Fitting a nanobody to a flagellar biosynthesis protein

A phenylalanine on one of the target's strands marks this site, its ring surrounded by nonpolar and aromatic side chains of the starting nanobody. The target is a flagellar biosynthesis protein from Eubacteriales, or possibly one domain of it. However plausible they look, the structures and binding effects described here are all computed, not measured.

Target sequence: MTKIGADFETLLKEQLDKNSGIDKNGGLQFSKHAKERVAQRGIELTPKLMTDLNNAVDKASKKGAKDIVVFDMLNAFIVNVPNKTVVTTMSGNEMRDNVFTNIDAAVIL

Starting nanobody: EVQLQESGGGLVQAGGSLRLSCAASGSTSSIQVMGWYRQAPGKQREVVAVILRKGTTSYVDSVKGRFTISRDNAKNTVYLQMNSLKPEDTAVYYCNVIGNRGGYYMEWGKGTLVTVSS

Backbone model:
Amino acid sequence: MTKIGADFETLLKEQLDKNSGIDKNGGLQFSKHAKERVAQRGIELTPKLMTDLNNAVDKASKKGAKDIVVFDMLNAFIVNVPNKTVVTTMSGNEMRDNVFTNIDAAVIL
Amino acid sequence: EVQLQESGGGLVQAGGSLRLSCAASGSTSSIQVMGWYRQAPGKQREVVAVILRKGTTSYVDSVKGRFTISRDNAKNTVYLQMNSLKPEDTAVYYCNVIGNRGGYYMEWGKGTLVTVSS
């Protein structure tokens, strides 16, 4: 039964990714809005960018920041620090993201 | 709606200084972050310096110690004091704001050219 084997492989991979403590996001989550903007803009979430974003969030957390903006060249990532969640990304004329946050800190990568 | 008007660009010799200014008008109470980006010929536009309403600043590593961003909240104006300029600082410099008025928005100025000759 090949489908039972494939399901097991999928579940095992998911568990290994979680148990390793090494996922590409480093615990940083992307909201549905942020994922859509990343895809729409062709932003490449490289391991280096994810490492840099996580480091910036960790530093901001130590300073008690709630919401921050992290700049990487042209892109701006709005991050909720307590939830470790990227709530949106910005690079041009942005109209609306329906987010009610105040930015406490800014980090340039 | 926010409108941005830059000034202060020009030609300067290496080692020299320039001060860029950007005045914001319109719905300025919604502005949370003001900053400067630059775009050198053949390169991607990059953030240079940003300043929060409460005065907190951040700089790209290549300009630390040479550039100082400041803002005058009463005039809704952001400044970039550029000292010890190098030819690699040659770029179009863009004023930028991030605000929140029923959602986040970003606005750009038209840019001002800075040329640093050796």

Residues are numbered sequentially along each chain, not by an antibody scheme. At the outset, the binder's framework and CDR2 cover target Phe71, Met73, Leu74, Ala105 and Ile108. CDR1 meets the target loop around Asn102, and CDR3 reaches from that loop to target Met90. Each mutant is made from, and compared with, the best design so far, called the incumbent.

Does the CDR3 mutant Gly102→Ala bind at least as well as the starting design? Yes, it is predicted to surpass it. Glycine's backbone hydrogen bond to target Arg96 gives way to an alanine contact with target Phe100, while binder Tyr104 gains a backbone hydrogen bond to target Asp97. A methyl group against an aromatic ring may account for the gain. The substitution is carried forward.

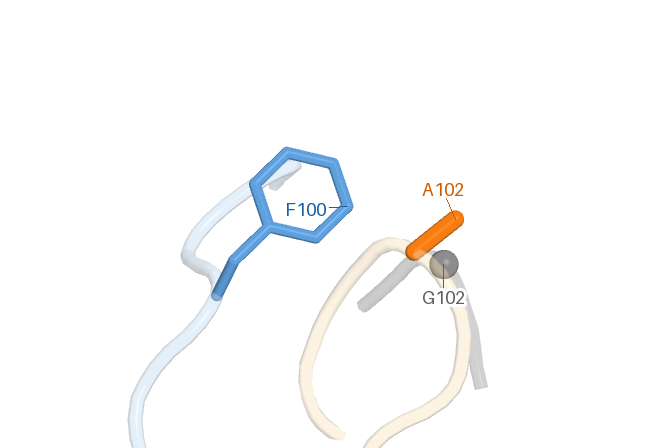
Gly102→Ala beside target Phe100, with the old residue in gray, the new one in orange and the target in blue. Each close-up shows one of several predicted models, with close polar atoms joined by dashes; the description keeps to bonds found in a majority of the models.

Does Tyr104→Gly, also in CDR3, send binding up, down or nowhere? Far down, by prediction. The tyrosine lies against target Ile78, Met90, Val99 and Ile103 and hydrogen-bonds to target Thr101. With glycine, the nanobody cannot be placed reliably on the target, probably because this hydrophobic patch is left without a side chain to cover it.

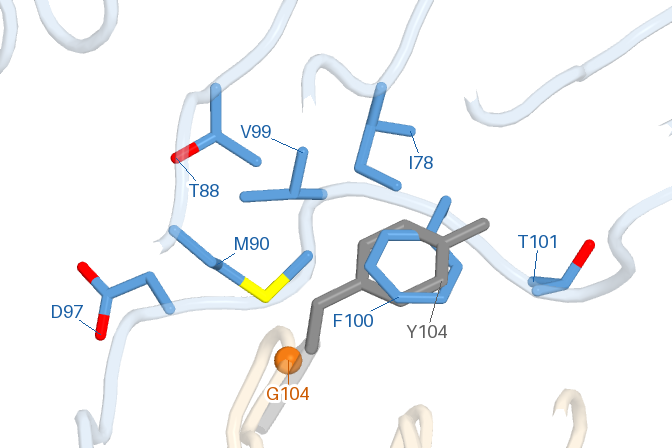
Tyr104→Gly among target Ile78, Met90, Val99 and Thr101.

Is Tyr104→Leu worth pursuing? Yes, it is predicted to bind far better, and it becomes the incumbent. Leucine gives up tyrosine's hydrogen bonds to target Thr101 but still touches target Ile78, Met90 and Val99. Its backbone pairs with those of target Asp97 and Val99, and binder Met106 gains a backbone bond to target Met95. Some contacts go, including that of binder Ala102 with target Phe100. A compact nonpolar side chain may fill the patch while letting the two main chains settle together.

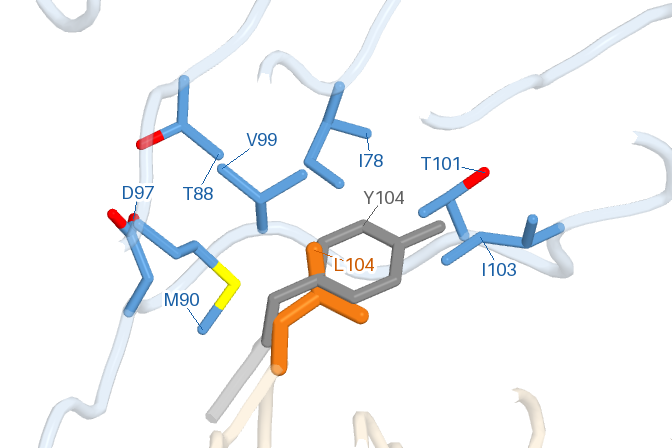
Tyr104→Leu with target Ile78, Met90, Asp97, Val99 and Thr101.

Does the CDR3 mutant Met106→Ala retain less affinity than the incumbent? Yes, it is expected to retain less. The backbone bond to target Met95 survives, but alanine lacks methionine's contacts with target Met90 and Ser91. A salt bridge from binder Glu1 to target Arg96 also disappears. The long, flexible side chain seems to supply packing that a methyl group cannot.

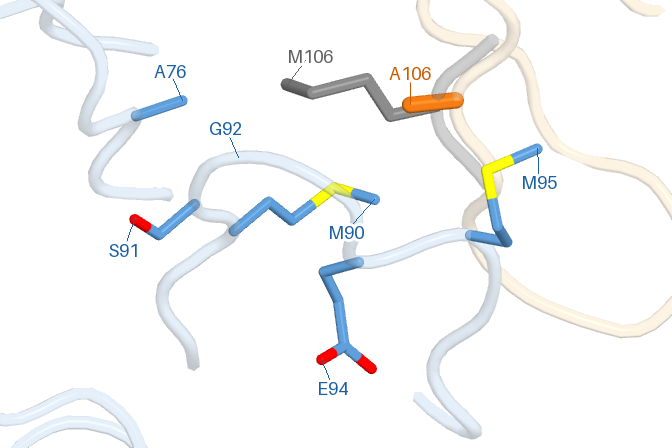
Met106→Ala near target Met90, Ser91 and Met95.

How does Ser58→Arg/Ala102→Gly rate as a change to binding? Beneficial, the prediction says, and both substitutions are carried forward. In CDR2, Arg58 stays against target Ile108, adds contact with target Ala106, and hydrogen-bonds to that alanine's backbone where serine used the isoleucine's. The restored Gly102 pairs with the backbone of target Asn98. Binder Arg45 gains a backbone bond to target Leu74, and binder Leu104 trades its bond to target Asp97 for one to Arg96. Since the substitutions arrive together, neither can take the credit alone.

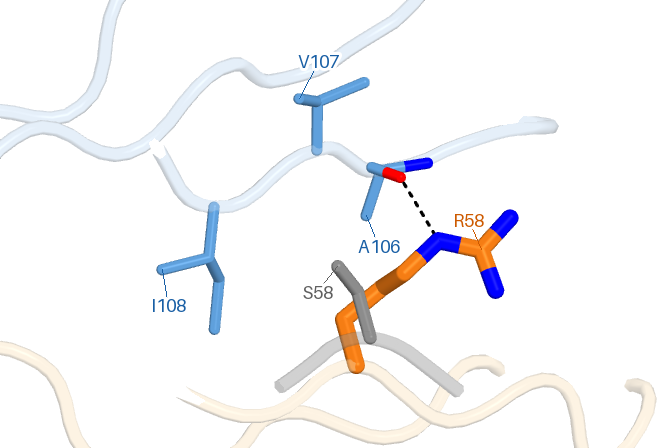
Ser58→Arg alongside target Ala106, Val107 and Ile108.

If the incumbent sets the bar, does the CDR2 mutant Val50→Ser clear it? No, it is predicted to fall far short. Valine rests on target Phe71 and Ile108, whereas the serine mutant yields no trustworthy model of the complex. A small hydroxyl-bearing side chain probably both loses packing and sits poorly against these water-avoiding neighbours.

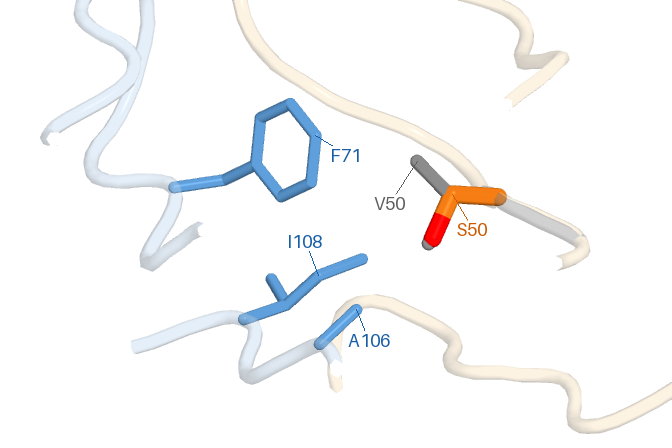
Val50→Ser, laid onto the earlier design's pose, with target Phe71, Ala106 and Ile108.

Is binding up, down or flat with Leu52→Glu in CDR2? Down, as computed. Glutamate keeps leucine's contact with target Ala105 and adds a hydrogen bond to the backbone of target Ala106. Elsewhere, CDR1 contacts shuffle and binder Arg45 loses its backbone bond to target Leu74. The cost of drawing a carboxylate partly out of water may exceed what the new bond repays.

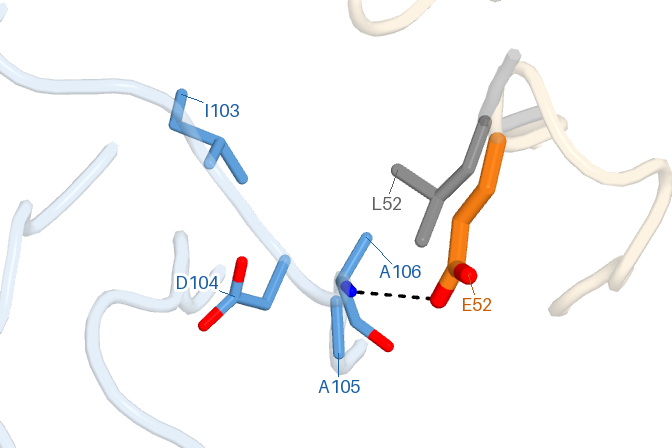
Leu52→Glu beside target Ile103, Asp104, Ala105 and Ala106.

Is Gln32→Leu/Gly103→Val worth following up? No, its predicted binding is far worse. In CDR1, leucine touches target Ile103 but cannot replace glutamine's hydrogen bonds to the backbone of target Thr101 and Ile103. In CDR3, valine meets target Met95, while neighbouring binder Leu104 loses its backbone bonds to target Arg96 and Val99 and its packing against the latter. Either substitution, or both, could be responsible.

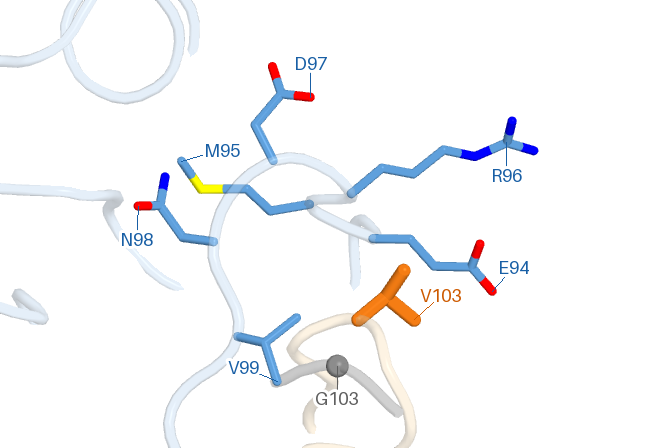
Gly103→Val along the target stretch from Glu94 to Val99.

Does Gly103→Arg hold less affinity than the incumbent? No, it is predicted to hold more, and it becomes the new incumbent. Glycine only grazes the target from Met95 to Val99. Arginine lies along target Met95 and Asp97 and forms a salt bridge with the aspartate, and binder Leu52 gains contact with target Asp104. The charge pairing and added surface plausibly outweigh the lost backbone bond between binder Leu104 and target Val99.

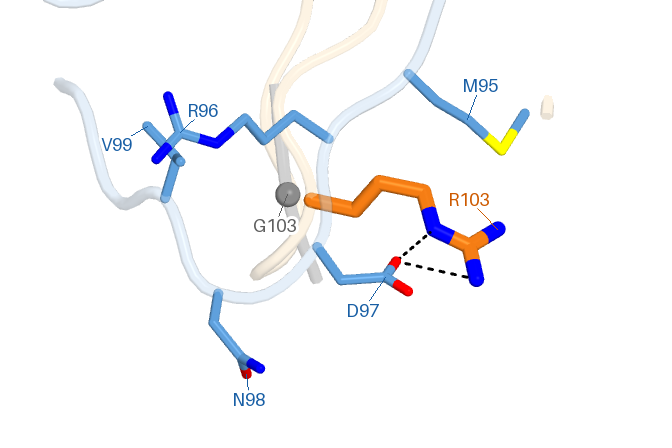
Gly103→Arg with target Met95, Arg96, Asp97, Asn98 and Val99.

How should Leu104→Asn be rated? Very harmful, going by the prediction. Asparagine touches target Phe100 in place of Ile78, Met90 and Val99, and the backbone bond to target Arg96 goes. Binder Asn100 and Gly102 also lose hydrogen bonds to the target's main chain. As asparagine is close to leucine in size, its polarity is the likely problem.

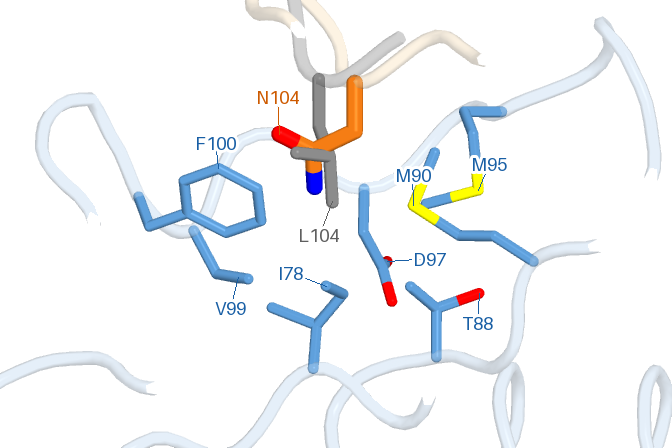
Leu104→Asn among target Ile78, Met90, Val99 and Phe100.

Does Ile98→Val, at the base of CDR3, at least match the incumbent? No, its computed binding falls short. Isoleucine reaches target Phe71, while valine, a carbon smaller, loses the ring and merely brushes target Ile103. Both are nonpolar and branched, so reach appears to be what matters.

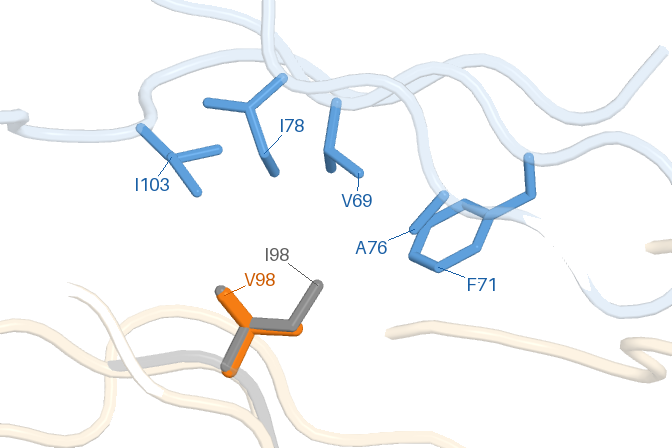
Ile98→Val near target Val69, Phe71, Ile78 and Ile103.

Which way does binding move with the CDR3 pair Asn100→His/Gly102→Met? Down, in the prediction. Histidine preserves the hydrogen bond to the backbone of target Val99 and the contact with target Phe100, but not the bond to target Thr101. Methionine finds no lasting partner, and glycine's backbone bond to target Asn98 is gone. Lost hydrogen bonding at either position could explain the decline.

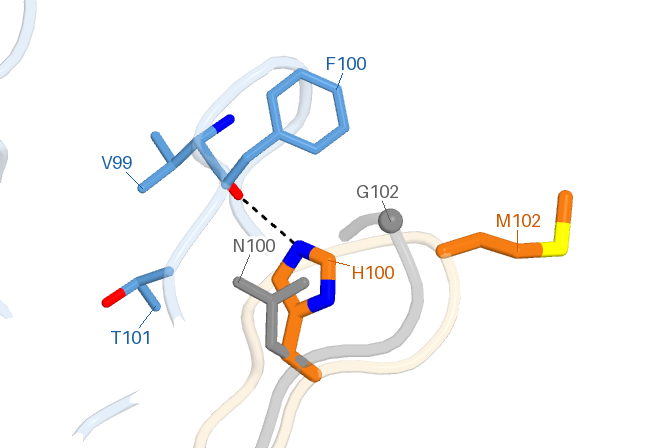
Asn100→His/Gly102→Met with target Val99, Phe100 and Thr101.

Does Leu52→Phe in CDR2 merit pursuing? No, it is expected to bind far worse. Leucine sits against target Asp104 and Ala105, but the mutant has no dependable bound arrangement from which to read new contacts. The rigid ring may be too bulky, which, taken with the glutamate result, suggests a place for a nonpolar side chain of moderate size.

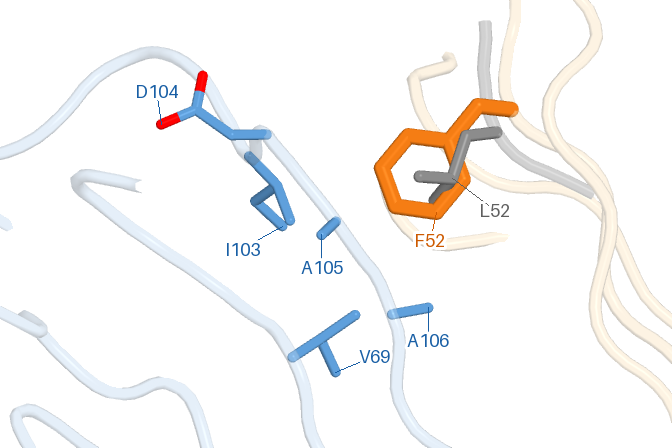
Leu52→Phe beside target Val69, Asp104, Ala105 and Ala106.

Does Met106→Tyr leave the binder with less affinity? Yes, far less, as modelled. Tyrosine keeps the contacts with target Met90 and Ser91 and the backbone bond, now to target Glu94, and even adds a hydrogen bond to the backbone of target Leu74. However, it loses target Gly92, and binder Gln44, Leu52 and Val60 part from target Leu74, Asp104 and Ile108, respectively. The stiff ring may nudge the whole nanobody out of place, where methionine can bend to fit.

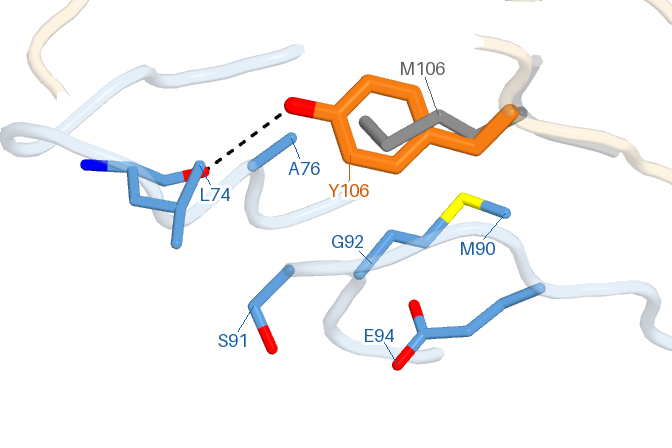
Met106→Tyr with target Leu74, Met90, Ser91, Gly92 and Glu94.

Is Arg58→Leu/Gly102→Val at least the incumbent's equal? No, its predicted binding is much weaker. Leucine touches target Ala106, Val107 and Ile108 but cannot make arginine's hydrogen bond. Valine loses the backbone bond to target Asn98 and has no stable contact in its place. Binder Tyr37 and Arg45 also let go of target Leu74, so the disturbance reaches the framework, though it cannot be assigned to either substitution.

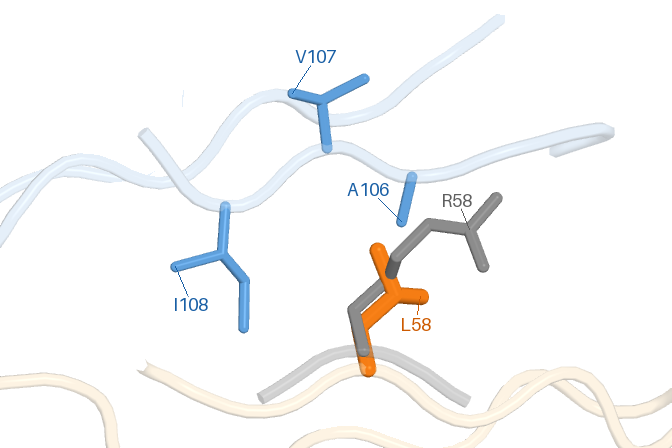
Arg58→Leu against target Ala106, Val107 and Ile108.

Is binding up, down or flat with Arg58→Lys? About flat, by prediction, and arginine stays. Lysine keeps the contacts with target Ala106 and Ile108 without the hydrogen bond to the alanine's backbone. That bond therefore seems dispensable when a long, positively charged side chain still covers this spot.

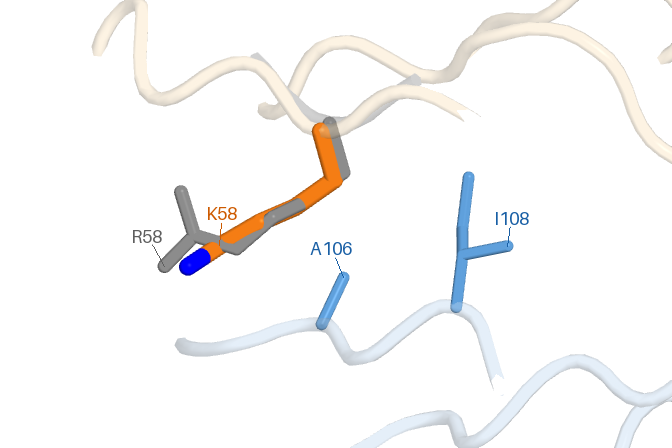
Arg58→Lys beside target Ala106 and Ile108.

Is Arg58→Leu/Gly102→Tyr worth taking further? No, it is computed to bind far worse. Leucine again touches target Ala106 through Ile108 without a hydrogen bond, and tyrosine only skims target Asn98 and Phe100, forfeiting glycine's backbone bond. Binder Asn100 also loses its bond to target Val99. Leu58 appears only alongside a larger residue at binder position 102, so its own effect is unresolved.

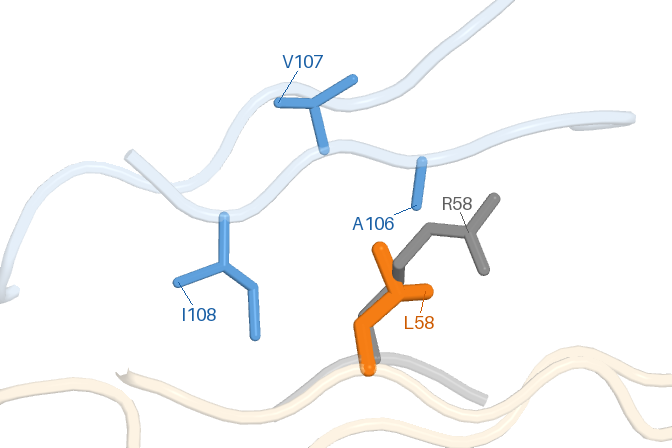
Arg58→Leu with target Ala106, Val107 and Ile108.

Does the CDR3 mutant Tyr105→Phe keep less affinity than the incumbent? No, it is predicted to keep about the same, and tyrosine stays. Tyrosine has only glancing contact with target Met90, Glu94 and Met95. Phenylalanine settles against that last methionine, and binder Trp108 gains a hydrogen bond to the backbone of target Ser91. Neither these gains nor the missing hydroxyl seems to matter much.

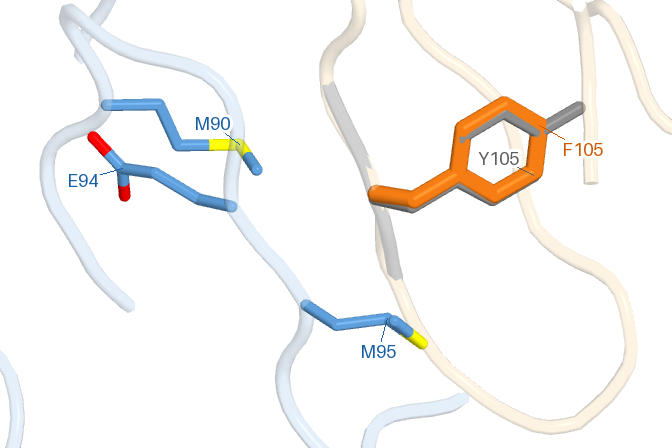
Tyr105→Phe near target Met90, Glu94 and Met95.

What is the verdict on Asn100→Tyr in CDR3? Very harmful to predicted binding. Tyrosine leans on target Val99 and Phe100 but lacks asparagine's hydrogen bonds to target Thr101 and the Val99 backbone. Binder Gly102 loses its bond to target Asn98, and binder Leu52 and Val60 shed contacts too. A small amide probably suits this loop's polar groups better than a large ring does.

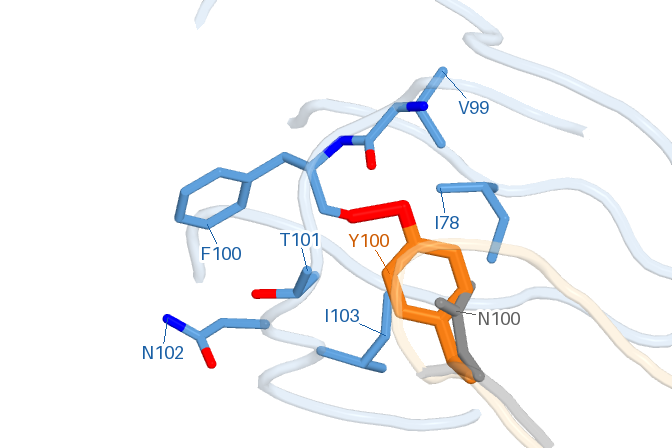
Asn100→Tyr, with the old binder laid onto the new pose, among target Val99, Phe100 and Thr101.

Which design is best overall? It is the one carrying Ser58→Arg/Gly103→Arg/Tyr104→Leu, with binder position 102 back at its original glycine. It is predicted to bind far better than the starting nanobody, and its interface is modelled with confidence.

Final nanobody: EVQLQESGGGLVQAGGSLRLSCAASGSTSSIQVMGWYRQAPGKQREVVAVILRKGTTRYVDSVKGRFTISRDNAKNTVYLQMNSLKPEDTAVYYCNVIGNRGRLYMEWGKGTLVTVSS

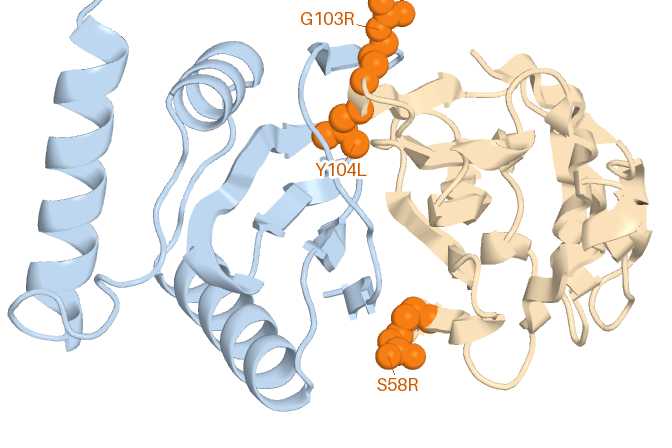
The whole final complex, with the target in pale blue, the binder in pale orange and the side chains that differ from the start as orange spheres.

What does this target want from a binder? The predictions favor well-fitted nonpolar side chains on two patches. Target Ile78, Met90 and Val99 take leucine at binder position 104 much more readily than tyrosine, glycine or asparagine, and nearby binder Met106 outperforms both alanine and tyrosine. Around target Phe71, the favored binder residues are Val50 and Ile98, with framework Tyr37 and Val47 also touching the ring. Beside target Ala105, binder Leu52 fares better than an acid or an aromatic ring.

Around those patches, the predictions favor binder Arg103 opposite target Asp97, a small hydrogen-bonding Asn100, and either arginine or lysine at binder position 58. Binder Gln32 bonds to the target's backbone and is reasonable to keep, though it is never changed alone. Binder position 102 looks safest as glycine or alanine, with larger residues tried only in pairs, while position 105 accepts tyrosine or phenylalanine. The changes the predictions discourage are shortening the nonpolar anchors, making them polar, and placing large rings at binder positions 52, 100 or 106.